Nanobody design against a putative restriction endonuclease domain-containing protein

The target is a putative restriction endonuclease domain-containing protein from Actinomycetes, possibly one domain of it: MNGKLGVKAVLDGDHGRIIAWLTQICMQSGEGRWLFPEQGLRIETHRKGNARPDGLLAPIDTFVGQGEWADPEGVLMVVEVTSGDSDTDRRDRAEKPRAYAETGLPVYLLIDRDTCEVKVHSAPDGVRYEQVVTVPFGKSVALPDPVGIELDTEPLKDWVH

The starting nanobody, numbered sequentially along its chain: QVQLQESGGGLVQAGGSLRLSCAASGTILIIFLMGWYRQAPGKEREFVAAILLNGRTYYADSVKGRFTISRDNAKNTVYLQMNSLKPEDTAVYYCAVEAFDLGSGRVGFYWGQGTQVTVSS

Folding the sequences together gives this model.
């Protein structure tokens, strides 16, 4: 069962709930860093070189004074959450990991509501992430250094309906 | 959609005190972070203080021990008590929040218009 009939706003609301949940987890880490929603970054992409990830983990003062498209220096993690069965292009799953790895972003967290999996990408080598850990919703997964958080993904089961 | 209204700025002598307030309004489900940033003439905007929904607080080193941040969740209002003010505290102070906005279904970061604080020697 998917929830697209009469629940488009609920699917958008579930996206917001996932980001809110991650925000609470990052907030509790207590290390003077914050998960910034929808902050634009200058990165290399196929045609432009900009991205607006669903979340960016960085020191709390990182984006002060920067415009819509900030330098990626200081970013600890980027987060993307799939839109479910809306306009999400499954091929962007390959393009985004490549672009973020080329930029050198230490951790890329993908919450894939289509497959009900969490993918943690790390160890970028300038071409790709050398490590990718995939767990189904409900399993714990480490967000490795420099993030250093153990993520309990059980709550994600409630935000795929 | 989320709107922030700051108040409490003004002119004060060095060593004095001011209390800033910022009320958030709109179609807000939850406010995760409420905070204050400031910008002095000719300088970049800088972090001053933040208070999280769980009550944890963060302060810039330049204001620790002099400023106290607090929030009233029932009123969606954040306060900055500024004591022992110095001329270098002169700046426009901006309220900022991160909130889950029901209208967009997204978590966003929102800024106020700013309130001037001037500390005379």
């Amino acid at each position: 069962m998917n929830g697209k009939l009469g629940v488009k706003a609920v699917l958008d609301g579930d996206h917001g709930r996932i980001i809110a949940w991650l925000t609470q987890i990052c907030m509790q880490s207590g290390e003077g860093r914050w998960l910034f929603p929808e902050q634009g970054l200058r990165i290399e992409t196929h045609r432009k070189g900009n991205a607006r990830p669903d979340g960016l983990l960085a020191p709390i003062d990182t984006f002060v004074g920067q415009g819509e498209w900030a330098d990626p220096e200081g970013v600890l993690m980027v987060v993307e959450v799939t839109s479910g069965d809306s306009d999400t292009d499954r091929r962007d799953r390959a393009e985004k990991p490549r672009a973020y790895a080329e930029t050198g972003l230490p951790v890329y967290l993908l919450i894939d509501r289509d497959t009900c999996e969490v993918k943690v990408h790390s160890a970028p080598d300038g071409v790709r992430y050398e490590q990718v850990v995939t767990v189904p919703f409900g399993k714990s997964v480490a967000l490795p250094d420099p993030v250093g958080i153990e993520l309990d993904t059980e709550p994600l089961k409630d935000w795929v309906h | 959609q989320v709107q922030l209204q700051e108040s409490g700025g003004g002119l004060v002598q060095a060593g004095g005190s001011l209390r800033l307030s910022c009320a958030a309004s709109g179609t807000i489900l939850i406010i995760f972070l409420m905070g204050w940033y400031r910008q002095a003439p000719g300088k970049e905007r800088e972090f001053v203080a933040a208070i999280l929904l769980n009550g944890r607080t963060y302060y810039a080193d330049s204001v620790k021990g002099r400023f106290t941040i607090s929030r009233d969740n029932a009123k969606n209002t954040v306060y900055l008590q500024m004591n022992s003010l110095k001329p270098e505290d002169t700046a426009v102070y901006y309220c900022a929040v991160e909130a889950f906005d029901l209208g967009s279904g997204r978590v966003g970061f929102y800024w106020g218009q700013g309130t001037q604080v001037t500390v005379s020697s």

The structures and binding effects described here may be plausible, but all are computed predictions and none is a measurement.

1. What does V107R do to the starting nanobody, our first template? Result: It is predicted to be harmful. In CDR3, V107 rests against the target's I19, A20 and P37, whereas the arginine mutant cannot be placed with confidence. A long, charged side chain is probably a poor match for this nonpolar patch.

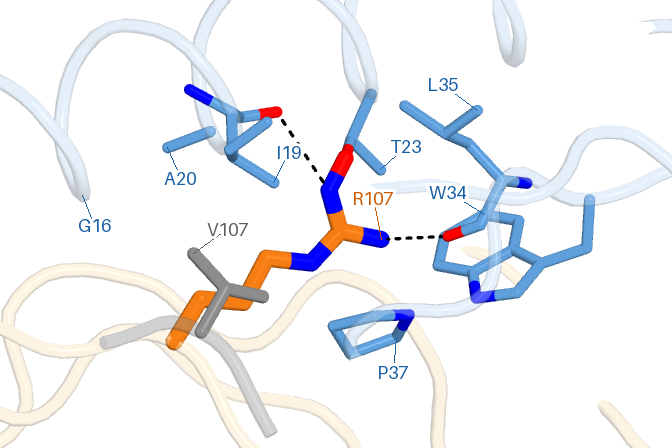
V107R near target I19, A20 and P37, with the old side chain gray, the new one orange and target residues blue. In every panel, a dashed line is a polar contact in that particular model; only those that persist from model to model count as bonds in the text.

2. How does L33T, in CDR1, affect the complex? Result: The modelled interaction gets weaker. L33 lies against the target's W34, and with threonine the binding geometry becomes uncertain. Being shorter and more polar, threonine may cover the indole ring less well.

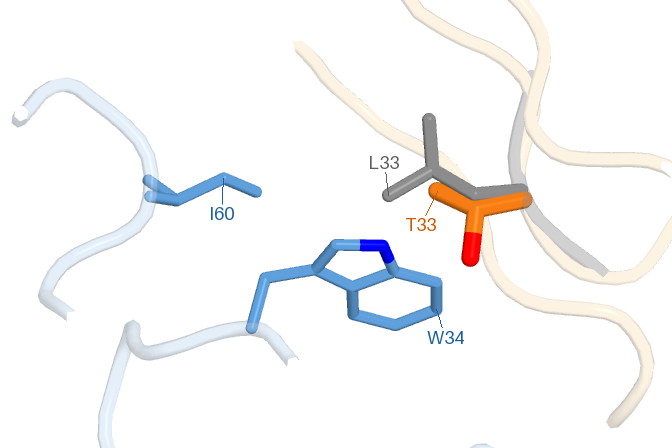
L33T overlaid on the template's pose, beside target W34 and I60.

3. What follows from F100N in CDR3? Result: Predicted binding is reduced. The phenyl ring contacts target G13, G16 and R17, where the glycines leave backbone accessible to a flat side chain. Asparagine gives no reliable complex, plausibly because a small amide cannot replace that broad surface.

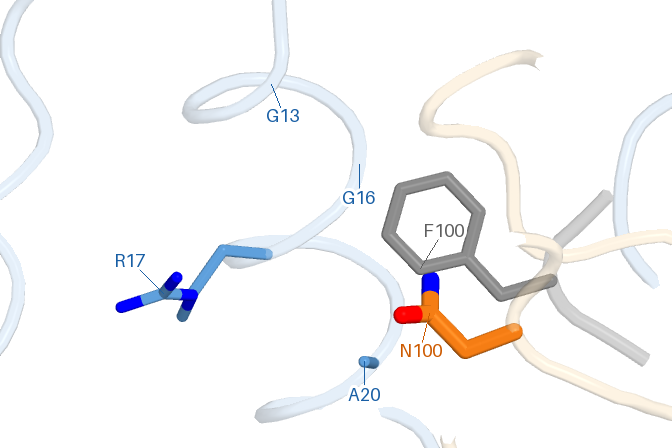
F100N with target G13, G16, R17 and A20.

4. How does the double mutant L52Y/G108P fare? Result: It underperforms in silico. L52 in CDR2 sits against target M27 and W34, while G108 in CDR3 only grazes target P37. The mutant has no well-defined placement. Tyrosine could crowd the leucine's site, or proline could distort the loop, and the pair does not separate these possibilities.

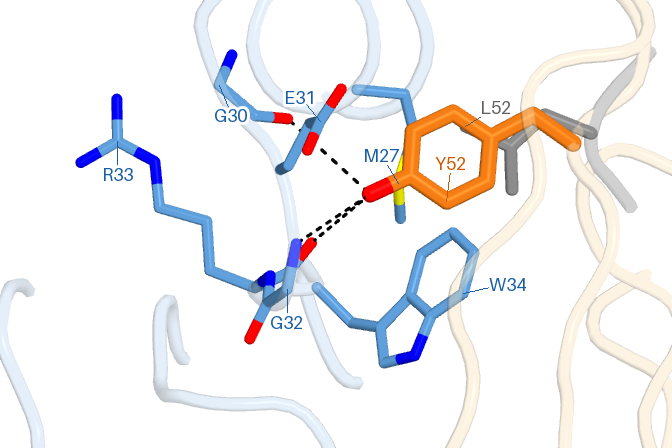
L52Y among target M27, G30, E31, G32 and W34.

5. What happens with L52I/Y58R, both in CDR2? Result: The pair is predicted to be harmful. In the template, L52 meets target M27 and W34, and Y58 lies over target G32. The mutant's contacts cannot be assigned reliably. Isoleucine branches closer to the backbone, and arginine trades a ring for a flexible, charged chain, so either could spoil the fit.

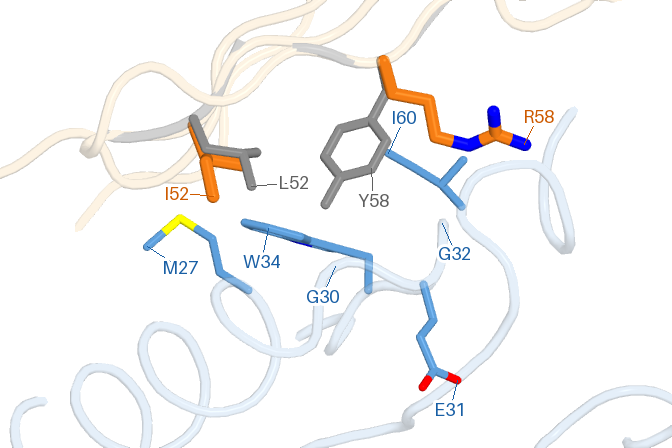
L52I/Y58R overlaid on the template's pose, near target M27, G32, W34 and I60.

6. What is the effect of V107F? Result: Predicted binding is reduced, and the model no longer settles on a clear arrangement. Phenylalanine is nonpolar like valine but much larger. Taken with V107R, this suggests that the space beside target I19, A20 and P37 limits side-chain size.

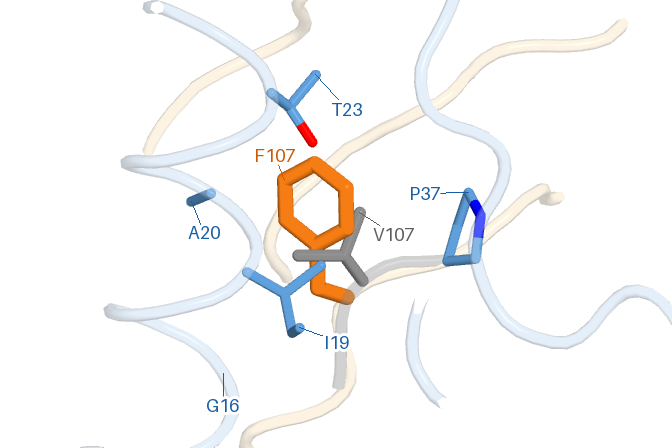
V107F beside target I19, A20, T23 and P37.

7. How does the nanobody respond to F32Y in CDR1? Result: The mutant underperforms the template in silico. F32 nestles against target A20, T23, Q24 and W34, but the tyrosine version docks ambiguously. The only addition is a hydroxyl, which may lack room or a hydrogen-bond partner here.

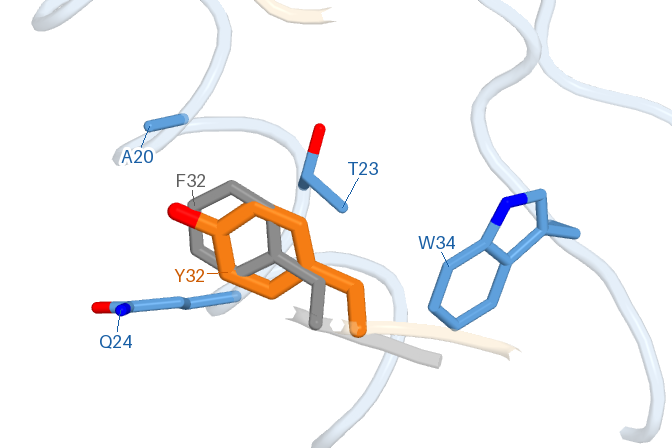
F32Y with target A20, T23, Q24 and W34.

8. What about F32Y/R106A? Result: The modelled interaction gets weaker, with no dependable geometry. Besides altering the ring at 32, this mutant removes the CDR3 arginine's salt bridges to target E38 and D54. Since F32Y is already unfavorable alone, the cost of the alanine remains unknown.

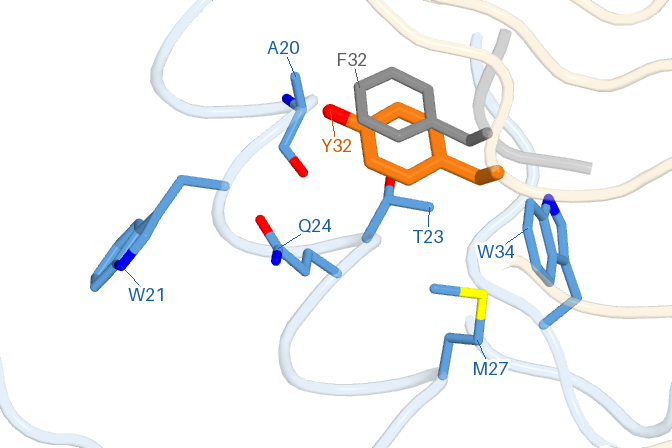
F32Y from the double mutant, near target A20, T23, Q24 and W34.

9. What does F32M/R106L do at the same positions? Result: It is predicted to be harmless, performing about as well as the template, which stays in place. M32 keeps the contacts with target A20, T23 and W34, though not Q24. L106 gives up the salt bridges to target E38 and D54 and leans on target H15. Flexible, nonpolar methionine seems able to stand in for the ring, and the charge at 106 appears dispensable in this pairing, although opposing effects could be cancelling.

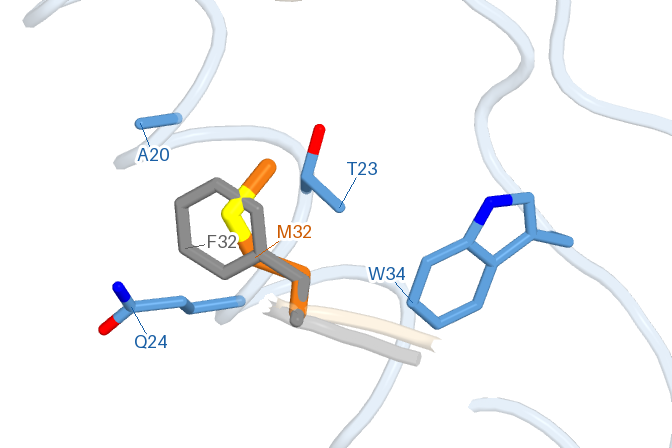
F32M beside target A20, T23, Q24 and W34.

10. How does G105Y, in CDR3, compare? Result: Predicted binding is essentially unchanged, and the substitution is not kept. G105 just brushes target D12, G13 and G16. Tyrosine makes fuller contact with G13, but the neighboring binder residue R106 loses its salt bridge to target D54. The gain and the loss may offset each other.

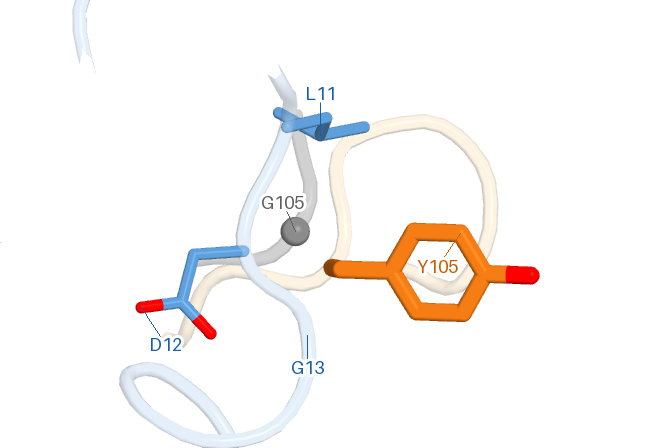
G105Y near target L11, D12 and G13.

11. What comes of F32L/Y58G? Result: This mutant underperforms in silico, and its position on the target is unresolved. Leucine offers less reach than F32 toward target A20, T23, Q24 and W34, while glycine removes the ring that covers target G32. Lost packing is a likely cause, but it cannot be pinned on either site.

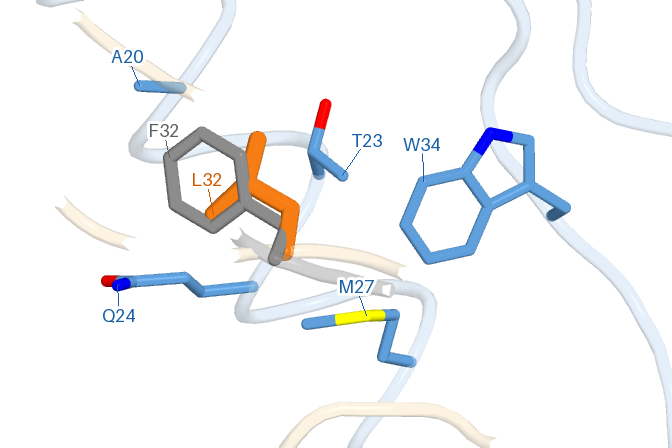
F32L with target A20, T23, Q24, M27 and W34.

12. What does V107P do? Result: It is predicted to be harmful, leaving no trustworthy model of the contact with target I19, A20 and P37. Proline is close to valine in size, but it restricts the backbone and lacks an amide hydrogen. Alongside the arginine and phenylalanine mutants, this suggests that the site needs both a compact side chain and a suitable loop shape.

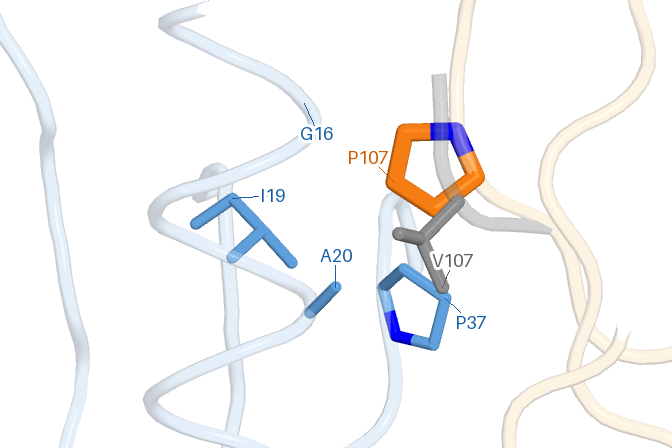
V107P beside target G16, I19, A20 and P37.

13. What is the effect of L29F in CDR1? Result: Predicted binding is greatly improved, and this mutant becomes the template. Neither leucine nor phenylalanine at 29 touches the target consistently, although the binder's F100 gains a contact with target A20. The larger ring may help organize the binding loops, but direct contacts do not explain so large an effect.

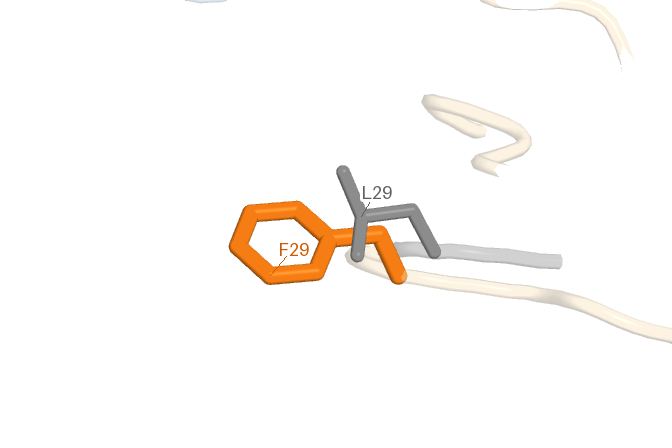
L29F, with no target residue close enough to be drawn.

14. How does Y58N/G108D fare on this template? Result: The modelled interaction gets much weaker. Y58 here hydrogen-bonds to the backbone of target G32 and rests on G32 and I60, while G108 skims target P37. No convincing complex emerges for the mutant. Asparagine may be too short to replace tyrosine, and aspartate brings a charge near a nonpolar surface, so either could be responsible.

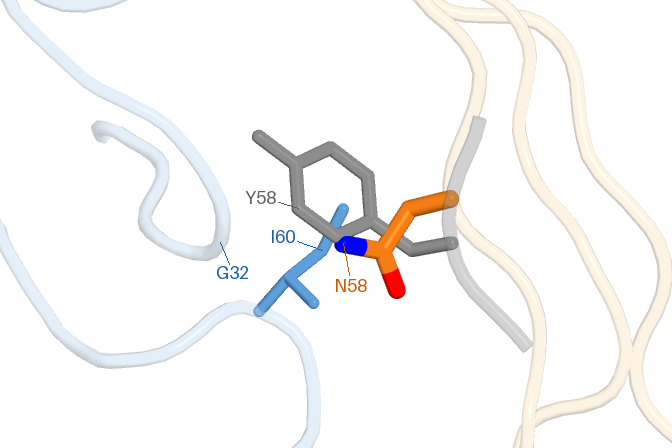
Y58N near target G32 and I60.

15. What happens with T57I/E98T? Result: It outperforms the template in silico by a wide margin and replaces it, with L29F retained. Position 57 in CDR2 has no lasting target contact before or after. In CDR3, T98 hydrogen-bonds to target W34 and contacts W34 and P37, just as E98 does. The binder's F109 newly settles against target F36 and P37. A shorter, uncharged residue at 98 may suit this largely nonpolar area and let the loop sit closer, but the credit belongs to the pair.

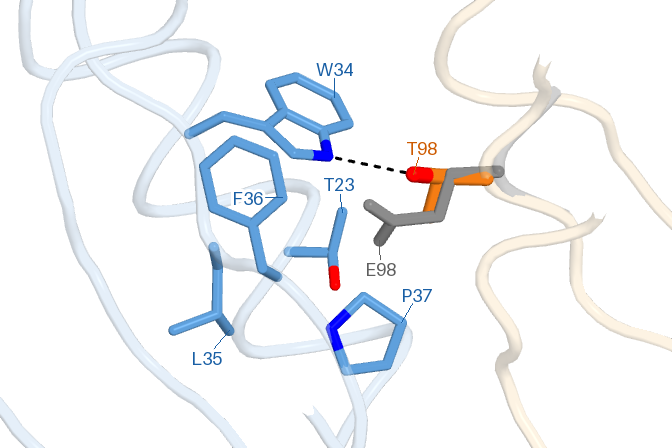
E98T with target T23, W34, F36 and P37.

16. What does L52V/T98E do? Result: Predicted binding is sharply reduced. V52 still touches target M27 and W34, and the restored E98 still hydrogen-bonds to W34 and contacts W34 and P37, so the contacts alone do not explain the drop. It fits a preference for threonine over glutamate at 98, but the shorter valine could also be packing less snugly.

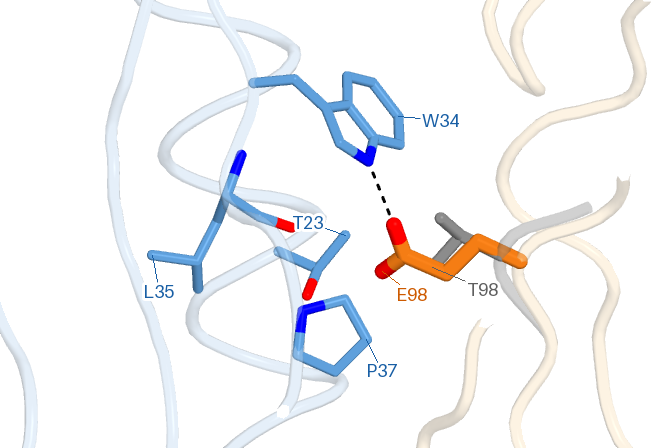
T98E beside target T23, W34, L35 and P37.

17. How does N54L/R56P, in CDR2, affect the interface? Result: The pair is predicted to be very harmful. The binder's N54 touches target M27, and R56 forms a salt bridge with target E31 and a hydrogen bond to the backbone of G30. The mutant's orientation is uncertain. Proline can supply neither of arginine's polar interactions, and both substitutions could reshape the CDR2 turn, so their shares are unclear.

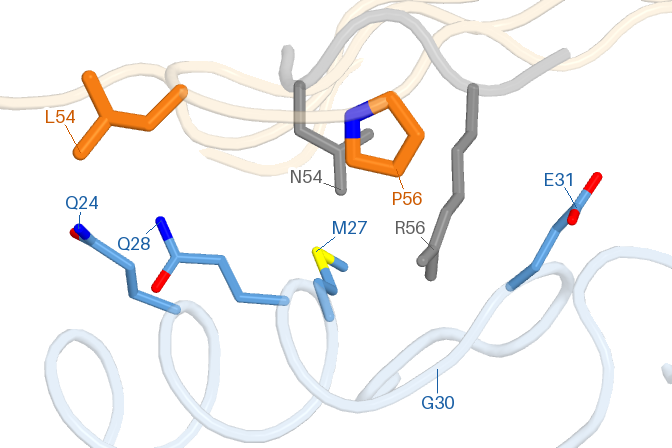
N54L/R56P near target M27, G30 and E31.

18. What follows from F32N? Result: The modelled interaction gets far weaker. F32 packs against target A20, T23 and W34 in this template, whereas asparagine yields no secure placement. A small polar amide probably leaves this surface poorly covered. Of the replacements tried at 32, only the long, nonpolar methionine, paired with R106L, holds level.

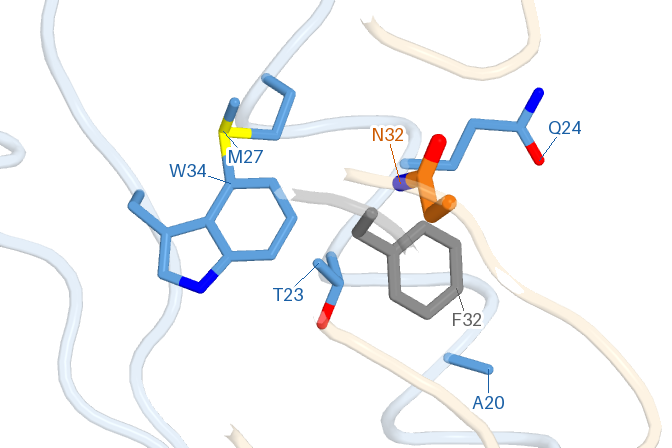
F32N with target A20, T23, Q24, M27 and W34.

The best design overall is L29F/T57I/E98T, which has a confidently modelled interface and far outperforms the starting nanobody in silico: QVQLQESGGGLVQAGGSLRLSCAASGTIFIIFLMGWYRQAPGKEREFVAAILLNGRIYYADSVKGRFTISRDNAKNTVYLQMNSLKPEDTAVYYCAVTAFDLGSGRVGFYWGQGTQVTVSS

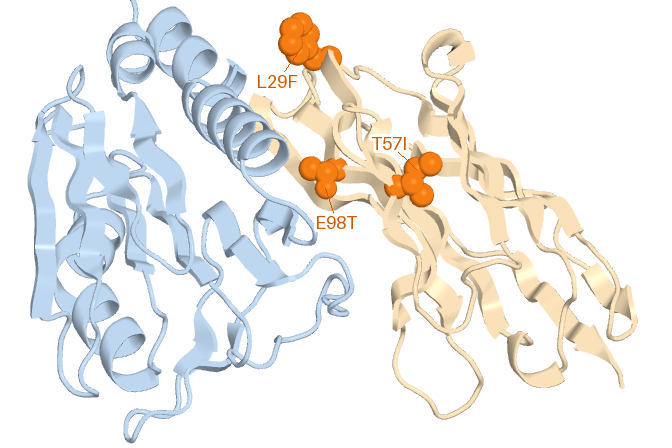
The whole final complex, with the target pale blue, the binder pale orange and the side chains that differ from the start as orange spheres.

What does this target want from a binder? The predictions favor close, mostly nonpolar packing around its W34 and P37 and along the helical surface from G16 to M27. On the binder, that means phenylalanine at 32 against target A20, T23 and W34, leucine at 33 against W34, a broad ring at 100 over G16, R17 and A20, and compact valine at 107 against I19, A20 and P37. The best model also places binder L52 against target M27 and W34, and binder F109 against target F36 and P37.

Polar contacts complete the modelled interface. Binder T98 hydrogen-bonds to target W34, binder R56 engages target G30 and E31, and binder Y58 reaches the backbone of target G32. These are worth keeping, although positions 52, 56, 58 and 98 are only ever changed in pairs. Binder R106 pairs with target E38 and D54, but appears more open to change.

The predictions also favor keeping F29, despite its lack of steady target contact, and keeping I57 together with T98. They argue against tyrosine or asparagine at 32, small polar residues at 33 or 100, and bulk, a long charged chain or proline at 107.